# Designing a minibinder for Orientia purine nucleoside phosphoramidase

The target is purine nucleoside phosphoramidase from Orientia.

Target sequence: MSIVTKSLSYDRNNVFAKILRNELSANIVYKDNKILAFHDINPIASTHILVIPNGEYIDYCDFLSKASSDDICHYFSTINSMVKQFKLDQSGFKLVTHNGKGGGQEIPHFHTHIISNQKIESN

Starting binder sequence: SELEIKVTYDAEKNKVNVEFRDADGEPVDYAYMIPITEDNIRLSLRLDDDFTPESKLDGFGGVEILEEEVDDEGWVSVTFPKSAANFTVTLTN

Modelled complex:
């Protein structure tokens, strides 16, 4: 029996792709031409934000392998700007990415969770 | 030049939307943050060099502003109550 190995391809029908195309609604926290961030619909902490690149990257390794250096820098610099603006850097936060089936990734679009027991400050 | 900013808030869904348009009425993309807290919404803008921090803050003069901030990273922020979160403002340089 022969096993044919296919290149993994991006599934444009995933829920984050639909959010990027405005086919599904999300509570947006940050938006620019390269990055979208929104509240997790099932939060596990007082702050639970998902951050995604607009580009079609399946997971962490796909993003780091295919994105330009400028886009990688912008992605993580944007996370830094958000945590500082929301004052999450004062009490602390976690950045988490679940990569692949074994890492518990459920949506095949690269994303980072920002998780904090601190509520977002508005003042 | 000028920039029109339209903010709408849907209280039933607790959802805010922001739209930007240029002087010709054409949609444009600008970087923004817009977190929602229990009672308030905070809009932060990082616009290009055509707009100064003062011109960004002055353009919100018709809006009930609870707090204004300009940070050292170039973010200009205004905080307003959810009850006032349906407005259109125009920034002019």
């Amino acid at each position: 029996m022969s096993i044919v190995t296919k290149s993994l391809s991006y599934d444009r029908n995933n829920v984050f792709a639909k959010i990027l195309r405005n086919e599904l609604s999300a509570n947006i926290v940050y938006k620019d031409n390269k990055i979208l961030a929104f509240h997790d619909i099932n939060p596990i902490a007082s702050t639970h934000i998902l951050v995604i690149p607009n580009g079609e990257y399946i997971d962490y390794c796909d993003f780091l392998s295919k994105a330009s250096s400028d886009d990688i820098c912008h992605y993580f610099s944007t996370i830094n700007s958000m945590v500082k603006q929301f004052k999450l850097d004062q009490s602390g936060f976690k950045l988490v990415t679940h990569n692949g089936k074994g890492g518990g990734q459920e949506i095949p679009h690269f994303h980072t969770h920002i998780i904090s027991n601190q509520k977002i400050e508005s003042n | 030049s000028e920039l029109e900013i339209k903010v709408t808030y849907d209280a039933e869904k607790n959802k805010v939307n922001v739209e930007f348009r240029d002087a010709d009425g054409e949609p444009v993309d600008y970087a923004y943050m817009i977190p929602i807290t229990e009672d308030n919404i905070r809009l932060s803008l990082r616009l290009d060099d055509d707009f100064t921090p003062e011109s960004k803050l002055d353009g919100f003069g018709g809006v009930e502003i609870l707090e204004e901030e300009v940070d050292d990273e170039g973010w200009v922020s205004v905080t307003f109550p959810k009850s006032a979160a349906n407005f259109t403002v125009t920034l002019t340089n």

Every structure and effect described here comes from computational prediction, not from measurement.

## Design 1

How does the starting binder fare with Lys15→Phe + Asn40→Val?

Prediction: The pair is disfavored by the calculation, so the starting binder remains the running best. On binder strand 2, Lys15 only grazes target residues Ser25 to Asn27, whereas Phe15 rests against Ala26 and Asn27. Position 40, on strand 4, skims the target's Ser122 either way. The added contact does not explain the decline.

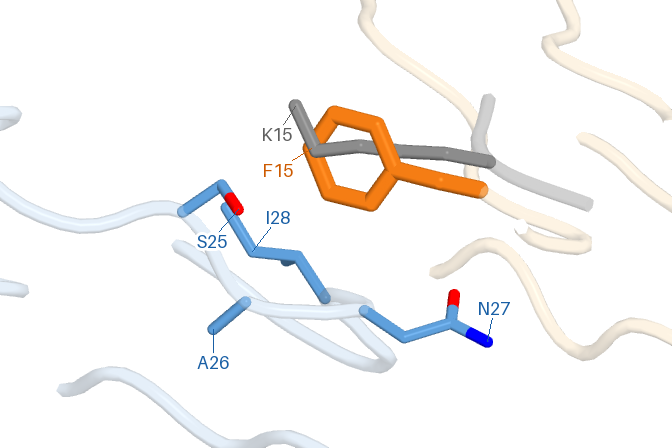
Lys15→Phe beside target Ser25 to Ile28, with the old side chain gray, the new one orange and target residues blue. Throughout, dashed lines are the polar contacts of just the one model drawn; the discussion ignores those that don't recur across predictions.

## Design 2

What does Pro35→Gln do on binder strand 3?

Prediction: It outperforms the start in silico and becomes the running best. Pro35 lies against the target's Phe86 and Ile120. Gln35 keeps only the Phe86 contact, and binder Glu67 leaves target Asn123, so the contacts do not account for the gain. Replacing proline restores a backbone NH and may suit the strand better.

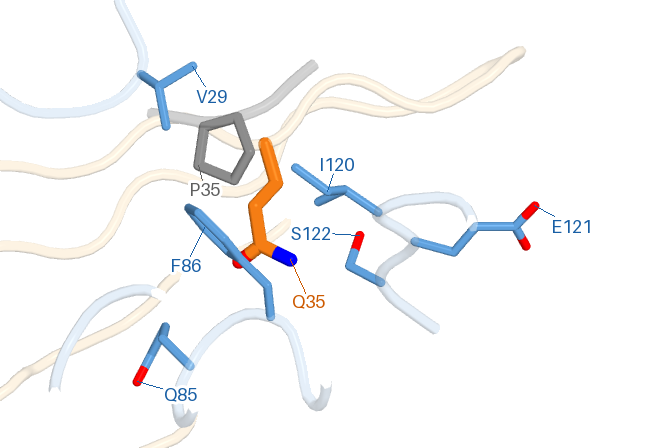
Pro35→Gln with target Gln85, Phe86 and Ile120 to Ser122.

## Design 3

What happens with Ile36→Gln, one position along?

Prediction: The mutation is predicted to be tolerated but brings no gain, and it is not kept. Ile36 brushes the target's Asn27 and Ile120, while Gln36 hydrogen-bonds to Asn27. A bond to a loop residue may be worth little when water can satisfy both partners instead.

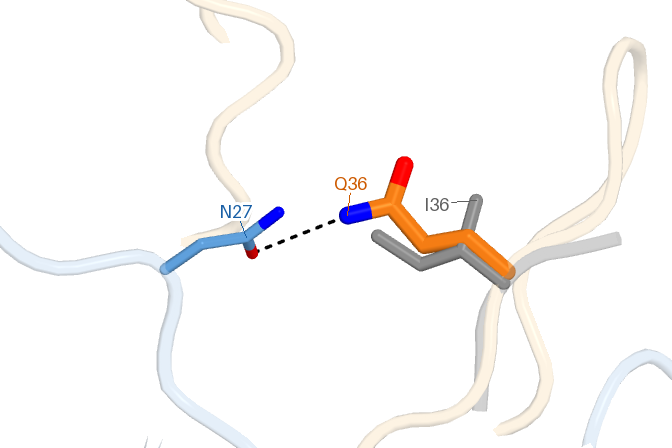
Ile36→Gln beside target Asn27.

## Design 4

How does Tyr32→Gln + Arg42→Asn compare with the running best?

Prediction: It underperforms badly in silico and is dropped. Tyr32, on binder strand 3, covers the target's Ile28 and Lys31 and pairs with the Lys31 backbone. Gln32 holds Lys31 but lets go of Ile28. On strand 4, Asn42 lacks arginine's faint contacts with target Gln85 and Ser122.

Elsewhere, binder Met33 loses target Ser81, binder Thr37 loses target Glu121, and the salt bridge from binder Glu73 to target Lys84 breaks. Removing the ring is a plausible cause, though it is not isolated.

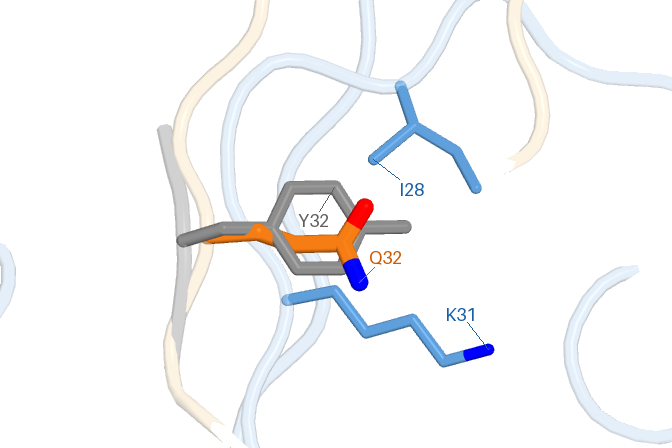
Tyr32→Gln beside target Ile28 and Lys31.

## Design 5

What follows from Tyr32→Lys + Ile34→His + Glu67→Pro?

Prediction: The set is predicted to be severely damaging and is discarded. Lys32 retains only the backbone bond to target Lys31, and it places like charges near each other. His34, on strand 3, preserves the backbone pairing with target Val29, leans on that residue and bonds to the Ile28 backbone.

Binder Arg42 gains a bond to target Gln85, while binder Met33 loses Ser81. Position 67 makes no lasting contact either way, but proline could distort strand 5.

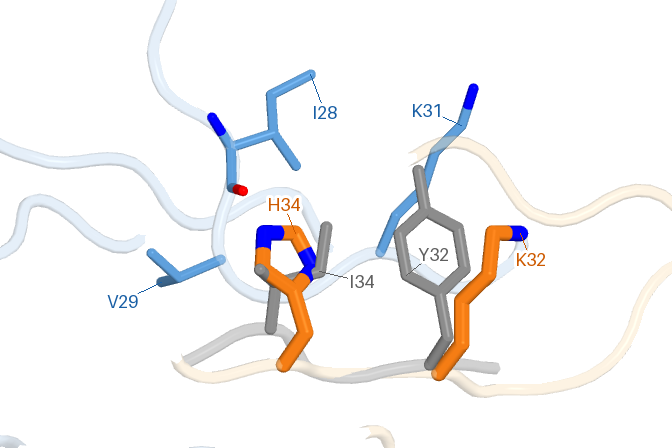
Tyr32→Lys + Ile34→His along target Ile28, Val29 and Lys31.

## Design 6

Where does Ala31→Arg + Arg42→Thr + Glu73→Gln leave the binder?

Prediction: The calculation strongly disfavors it, and the running best stands. Ala31, in a binder loop, hardly reaches the target, whereas Arg31 bonds to target Tyr30 and presses against Tyr30 and Asp32. Thr42 only grazes target Ser122. In another loop, neutral Gln73 gives up the salt bridge to target Lys84. Lost charge pairing or crowding by Arg31 could contribute.

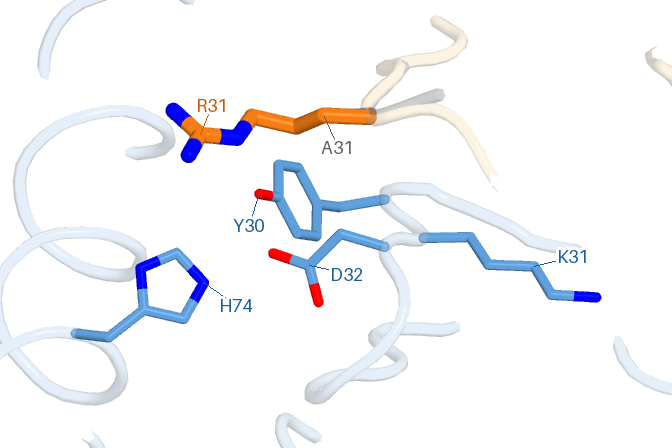
Ala31→Arg near target Tyr30, Lys31, Asp32 and His74.

## Design 7

What is the effect of Thr37→Ser + Lys56→Ile?

Prediction: This pair is favored by the calculation and is carried forward as the running best. In the loop after strand 3, Ser37 touches the target's Glu121 just as threonine does. Position 56, in the binder's helix, has no persistent target contact with either residue. Binder Asp29 newly meets target Asn33, so the benefit may come from a shift in fit that cannot be assigned to either mutation.

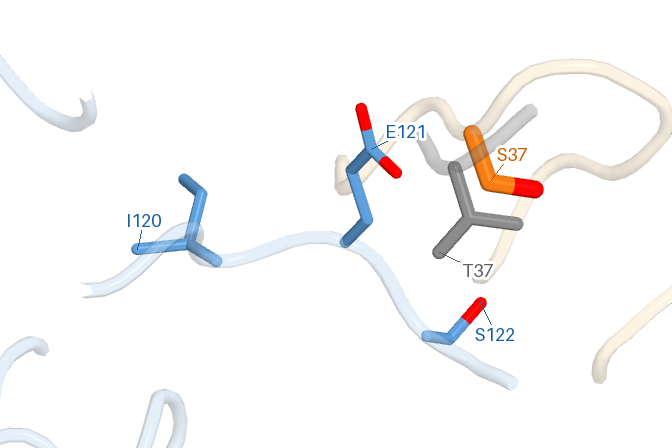
Thr37→Ser beside target Ile120, Glu121 and Ser122.

## Design 8

How does Ile36→Gln fare on this background?

Prediction: It makes no appreciable difference in silico and is left out. Ile36 now just skims target Glu121, and Gln36 again bonds to target Asn27. In two backgrounds, then, this extra hydrogen bond brings no computed advantage.

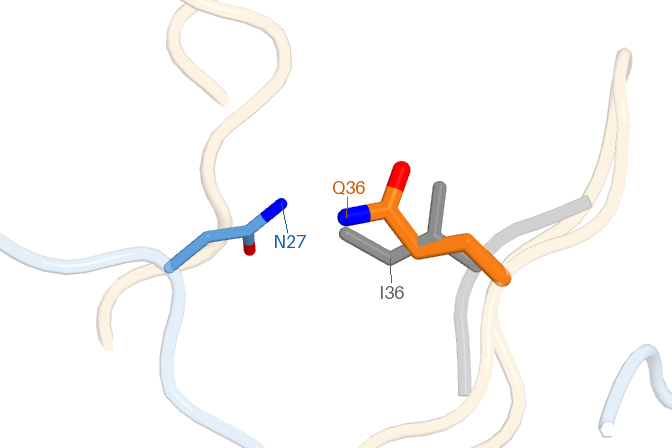
Ile36→Gln next to target Asn27.

## Design 9

What comes of Gln35→Ala + Ile36→Tyr?

Prediction: The design underperforms in silico and is not retained. In the running best, Gln35 both rests on target Phe86 and hydrogen-bonds to the Ile120 backbone. Ala35 does neither, touching target Ser122 instead. Tyr36 bonds to and lies against target Asn27, and binder residues 36 and 37 both form backbone bonds with Ser122.

Meanwhile, binder Met33 loses target Phe86, Ser37 loses target Glu121, and Ser77 loses its bond to target Gln85. The new loop contacts may be a poor trade for those on the target's helix.

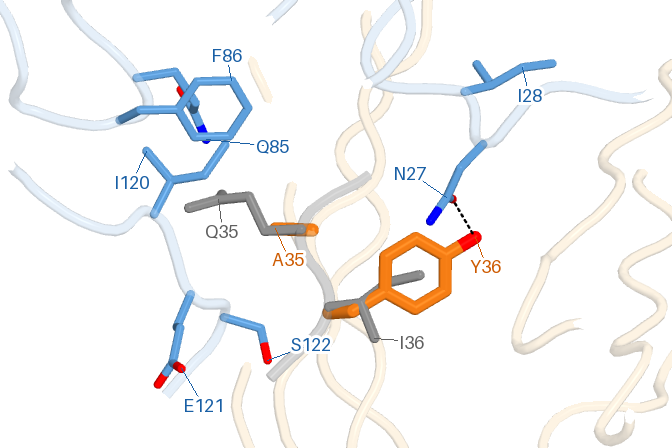
Gln35→Ala + Ile36→Tyr among target Asn27, Phe86 and Ile120 to Ser122.

## Design 10

How is Ile34→Val + Arg42→Gly + Glu67→Ile expected to perform?

Prediction: The calculation disfavors the set, so it is passed over. Val34 maintains the backbone pairing with target Val29. Gly42 swaps arginine's side-chain contact with target Ser122 for a backbone bond, and Ile67 settles against target Asn123, which glutamate only brushes. Binder Asp29 loses target Asn33. Glycine may also loosen strand 4, but no single cause is established.

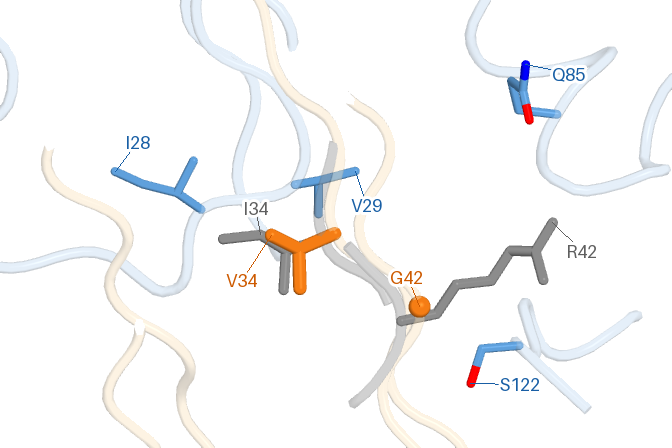
Ile34→Val + Arg42→Gly with target Ile28, Val29, Gln85 and Ser122.

## Design 11

What does Tyr32→Lys + Ile34→Lys + Trp75→Tyr do?

Prediction: It is heavily disfavored by the calculation and goes no further. The binder cannot be placed reliably, so its new contacts are unknown. In the running best, Tyr32 and Ile34 pair with the target's strand, and Trp75, on strand 6, lies against target Tyr30. Two lysines near target Lys31 and a smaller ring at 75 could plausibly unsettle this arrangement.

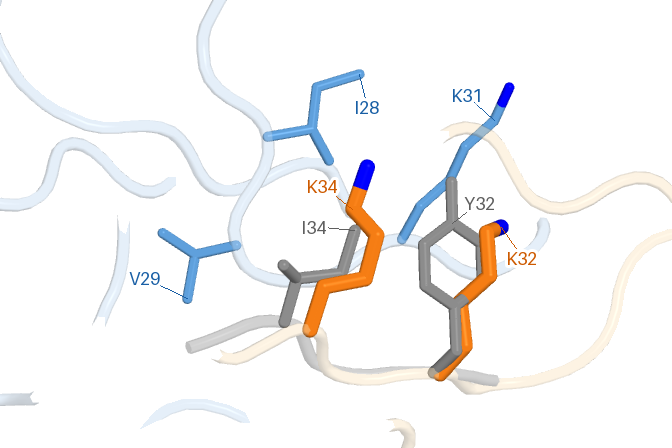
Tyr32→Lys + Ile34→Lys near target Ile28, Val29 and Lys31.

## Design 12

How does the binder respond to Lys13→Arg + Tyr30→Glu + Ser77→Glu?

Prediction: These mutations are together predicted to be damaging and are not adopted. The two loop positions stay peripheral, with 13 near target Asn27 and 30 near target Lys31 and Asp32. On strand 6, Glu77 keeps serine's bond to target Gln85 and adds closer packing. However, binder Gln35 loses its bond to the target's Ile120 backbone, which may matter more.

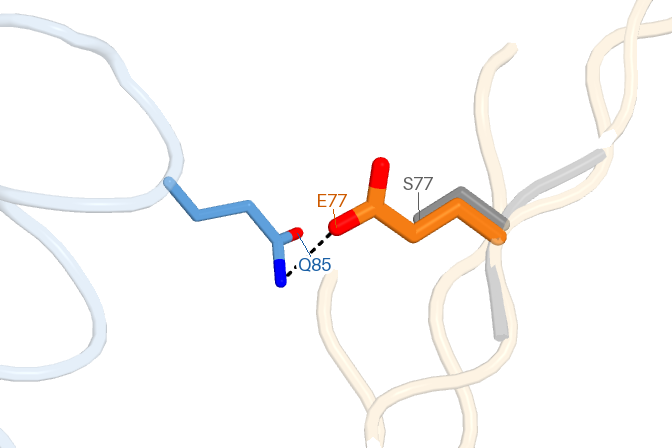
Ser77→Glu beside target Gln85.

## Design 13

What is the result of Tyr30→Trp + Tyr32→Ser + Ile36→Lys?

Prediction: The design falls far short of the running best in silico and is set aside. Trp30 only grazes target Lys31, and Lys36 forms a bond to target Asn27. Ser32 retains the backbone pairing with Lys31 but no longer covers Ile28 or Lys31. As in Design 5, backbone pairing alone seems a poor substitute for the ring.

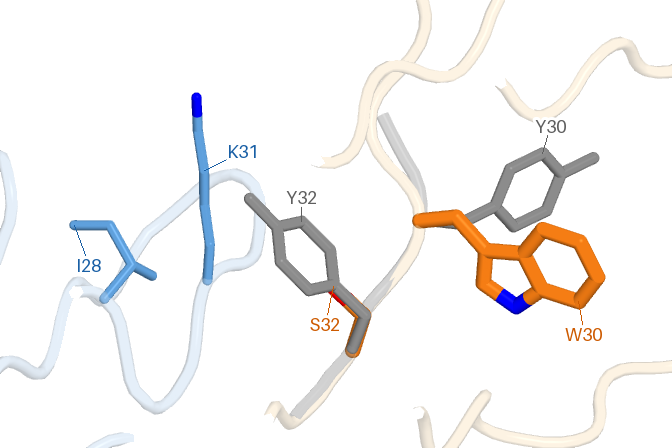
Tyr32→Ser + Tyr30→Trp near target Ile28 and Lys31.

## Design 14

What happens on strand 3 with Met33→Ile + Gln35→Leu?

Prediction: A large loss is predicted, and neither mutation is kept. Met33 reaches the target's Tyr30 and its helix residues Ser81, Met82, Gln85 and Phe86. Shorter, branched Ile33 misses Ser81 and Met82. Leu35 touches target Phe86 and Ile120 to Ser122, but its side chain cannot hydrogen-bond.

Target Gln85 gains binder Asp71 and Trp75 as partners and loses Ser77. Methionine's reach and glutamine's polar tip may both matter.

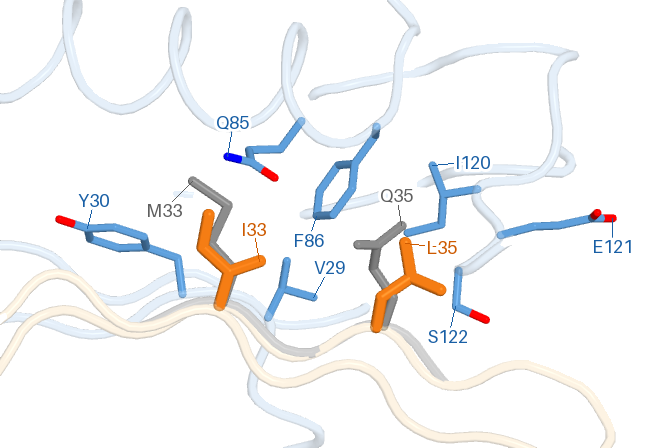
Met33→Ile + Gln35→Leu with target Tyr30, Gln85, Phe86 and Ile120 to Ser122.

## Design 15

How does Lys15→Ser + Glu26→Lys + Leu47→Tyr compare?

Prediction: The combination is predicted to be advantageous and becomes the running best. Ser15 stays against target Asn27 but lacks the bond that Lys15 makes to target Ser25 in this background. Loop positions 26 and 47 have no lasting target contact before or after. The contacts leave the gain unexplained, and it may arise within the binder itself.

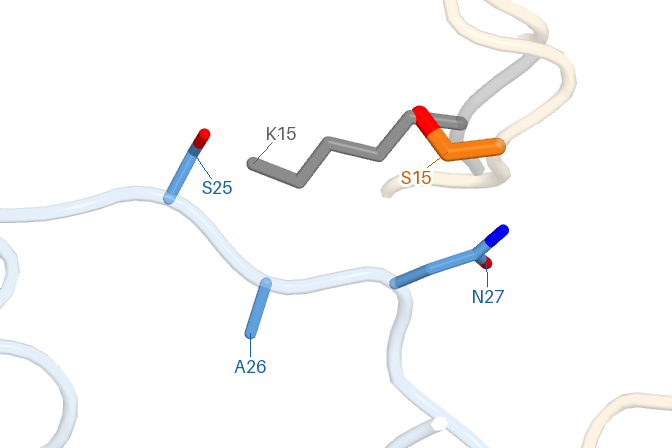
Lys15→Ser beside target Ser25, Ala26 and Asn27.

## Design 16

What follows from Asp29→Asn + Gln35→Val + Thr79→Lys?

Prediction: This design underperforms in silico, leaving the running best unchanged. Asn29 preserves the loop contact with target Asn33. On strand 6, Lys79 bonds to the target's Asn123 backbone, where threonine merely brushes Ser122. Val35 nestles against target Phe86, Ile120 and Glu121 but forfeits the Ile120 bond.

Binder Ser15 also loses target Asn27, and Met33 loses target Ser81. Like Designs 9 and 14, this suggests that nonpolar contact at 35 does not replace glutamine.

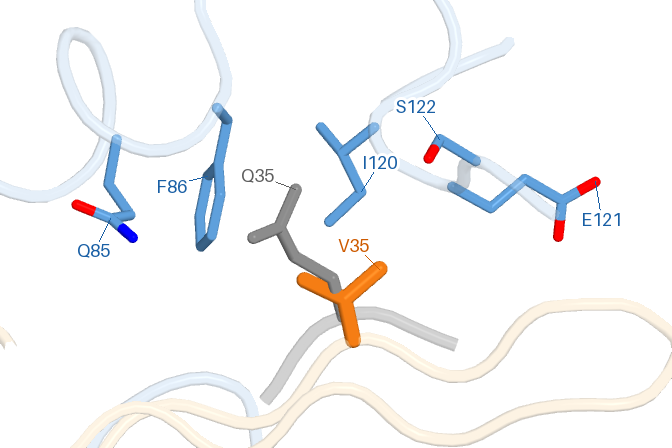
Gln35→Val with target Gln85, Phe86 and Ile120 to Ser122.

## Design 17

What does the calculation make of Ala31→Arg + Ile34→Lys?

Prediction: It strongly disfavors the pair, which is discarded. No dependable binding arrangement emerges to compare with Ala31's glancing contacts or Ile34's pairing with target Val29. Each mutation also appears in an earlier design with a large loss, so long, positive side chains may fit poorly along the target's strand, although neither is tested alone.

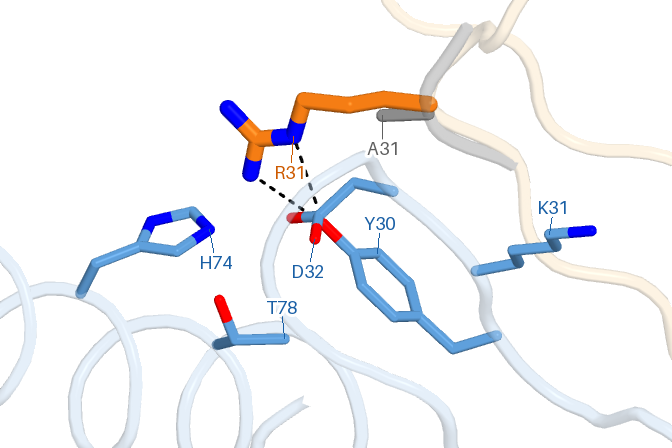
Ala31→Arg near target Tyr30, Lys31, Asp32, His74 and Thr78.

## Design 18

How does Tyr32→His + Glu67→Asp + Glu73→Asp fare?

Prediction: The set is predicted to be tolerated, with no clear gain, and is not carried forward. His32 lies against target Lys31, keeps the backbone pairing and adds another bond to that backbone. It leaves target Ile28, but binder Ile34 takes up that contact.

Asp73 preserves the salt bridge to target Lys84. Asp67 drops a faint contact with target Asn123, and binder Ser15 loses Asn27. A smaller ring and a shorter acid apparently suffice.

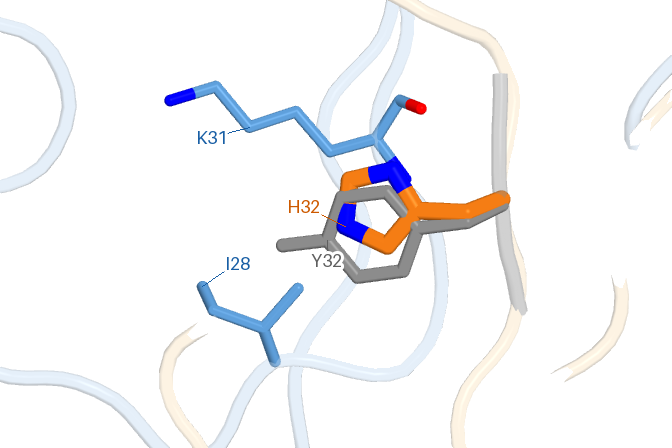
Tyr32→His beside target Ile28 and Lys31.

## Design 19

What is the effect of Tyr32→Trp + Asn40→Gly + Glu73→Trp?

Prediction: The design is disfavored by the calculation and is not kept. Trp32 reproduces tyrosine's contacts with target Ile28 and Lys31, while Gly40 loses asparagine's light touch on target Ser122 and Asn123. Trp73 rests against target Lys84 but cannot form a salt bridge. That loss is a plausible cause, consistent with the results for Gln73 and Asp73.

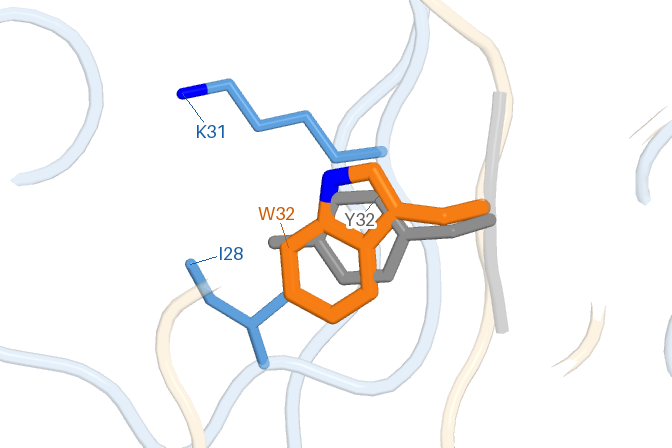
Tyr32→Trp beside target Ile28 and Lys31.

## The final design

Design 15 is the overall best, carrying Lys15→Ser + Glu26→Lys + Pro35→Gln + Thr37→Ser + Leu47→Tyr + Lys56→Ile. It far outperforms the starting binder in silico, and its interface is predicted with confidence.

Final binder sequence: SELEIKVTYDAEKNSVNVEFRDADGKPVDYAYMIQISEDNIRLSLRYDDDFTPESILDGFGGVEILEEEVDDEGWVSVTFPKSAANFTVTLTN

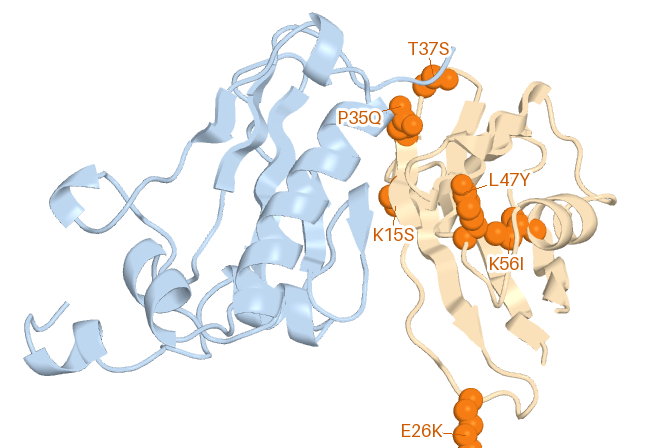
The final complex, with the target pale blue, the binder pale orange and side chains that differ from the start as orange spheres.

## What this target wants from a binder

The predictions favor a binder strand that pairs with the target's Val29 and Lys31 backbone, through binder positions 34 and 32, while reaching across to the target's helix. Position 32 appears to need a ring against Lys31, either tyrosine or histidine, with tryptophan unresolved. Isoleucine is the best-supported choice at 34. Long, flexible Met33 spans target Tyr30 and the helix from Ser81 to Phe86. Gln35, the only gain traced to a single mutation, combines contact with Phe86 and a bond to the Ile120 backbone.

Around this core, the predictions favor an acid at binder position 73 for target Lys84. The final model also has binder Trp75 against target Tyr30, Ser44 and Ser77 bonded to target Gln85, and Arg42 against target Ser122. Small serines at 15 and 37 meet target Asn27 and Glu121.

The calculation disfavors designs with glutamine, lysine or serine at 32, arginine at 31, lysine or histidine at 34, isoleucine at 33, nonpolar residues at 35, or uncharged residues at 42 or 73. Most of these warnings rest on combined mutations and are therefore tentative. Extra contacts with the target's loops, such as a bond from position 36 to Asn27, do not by themselves improve predicted binding.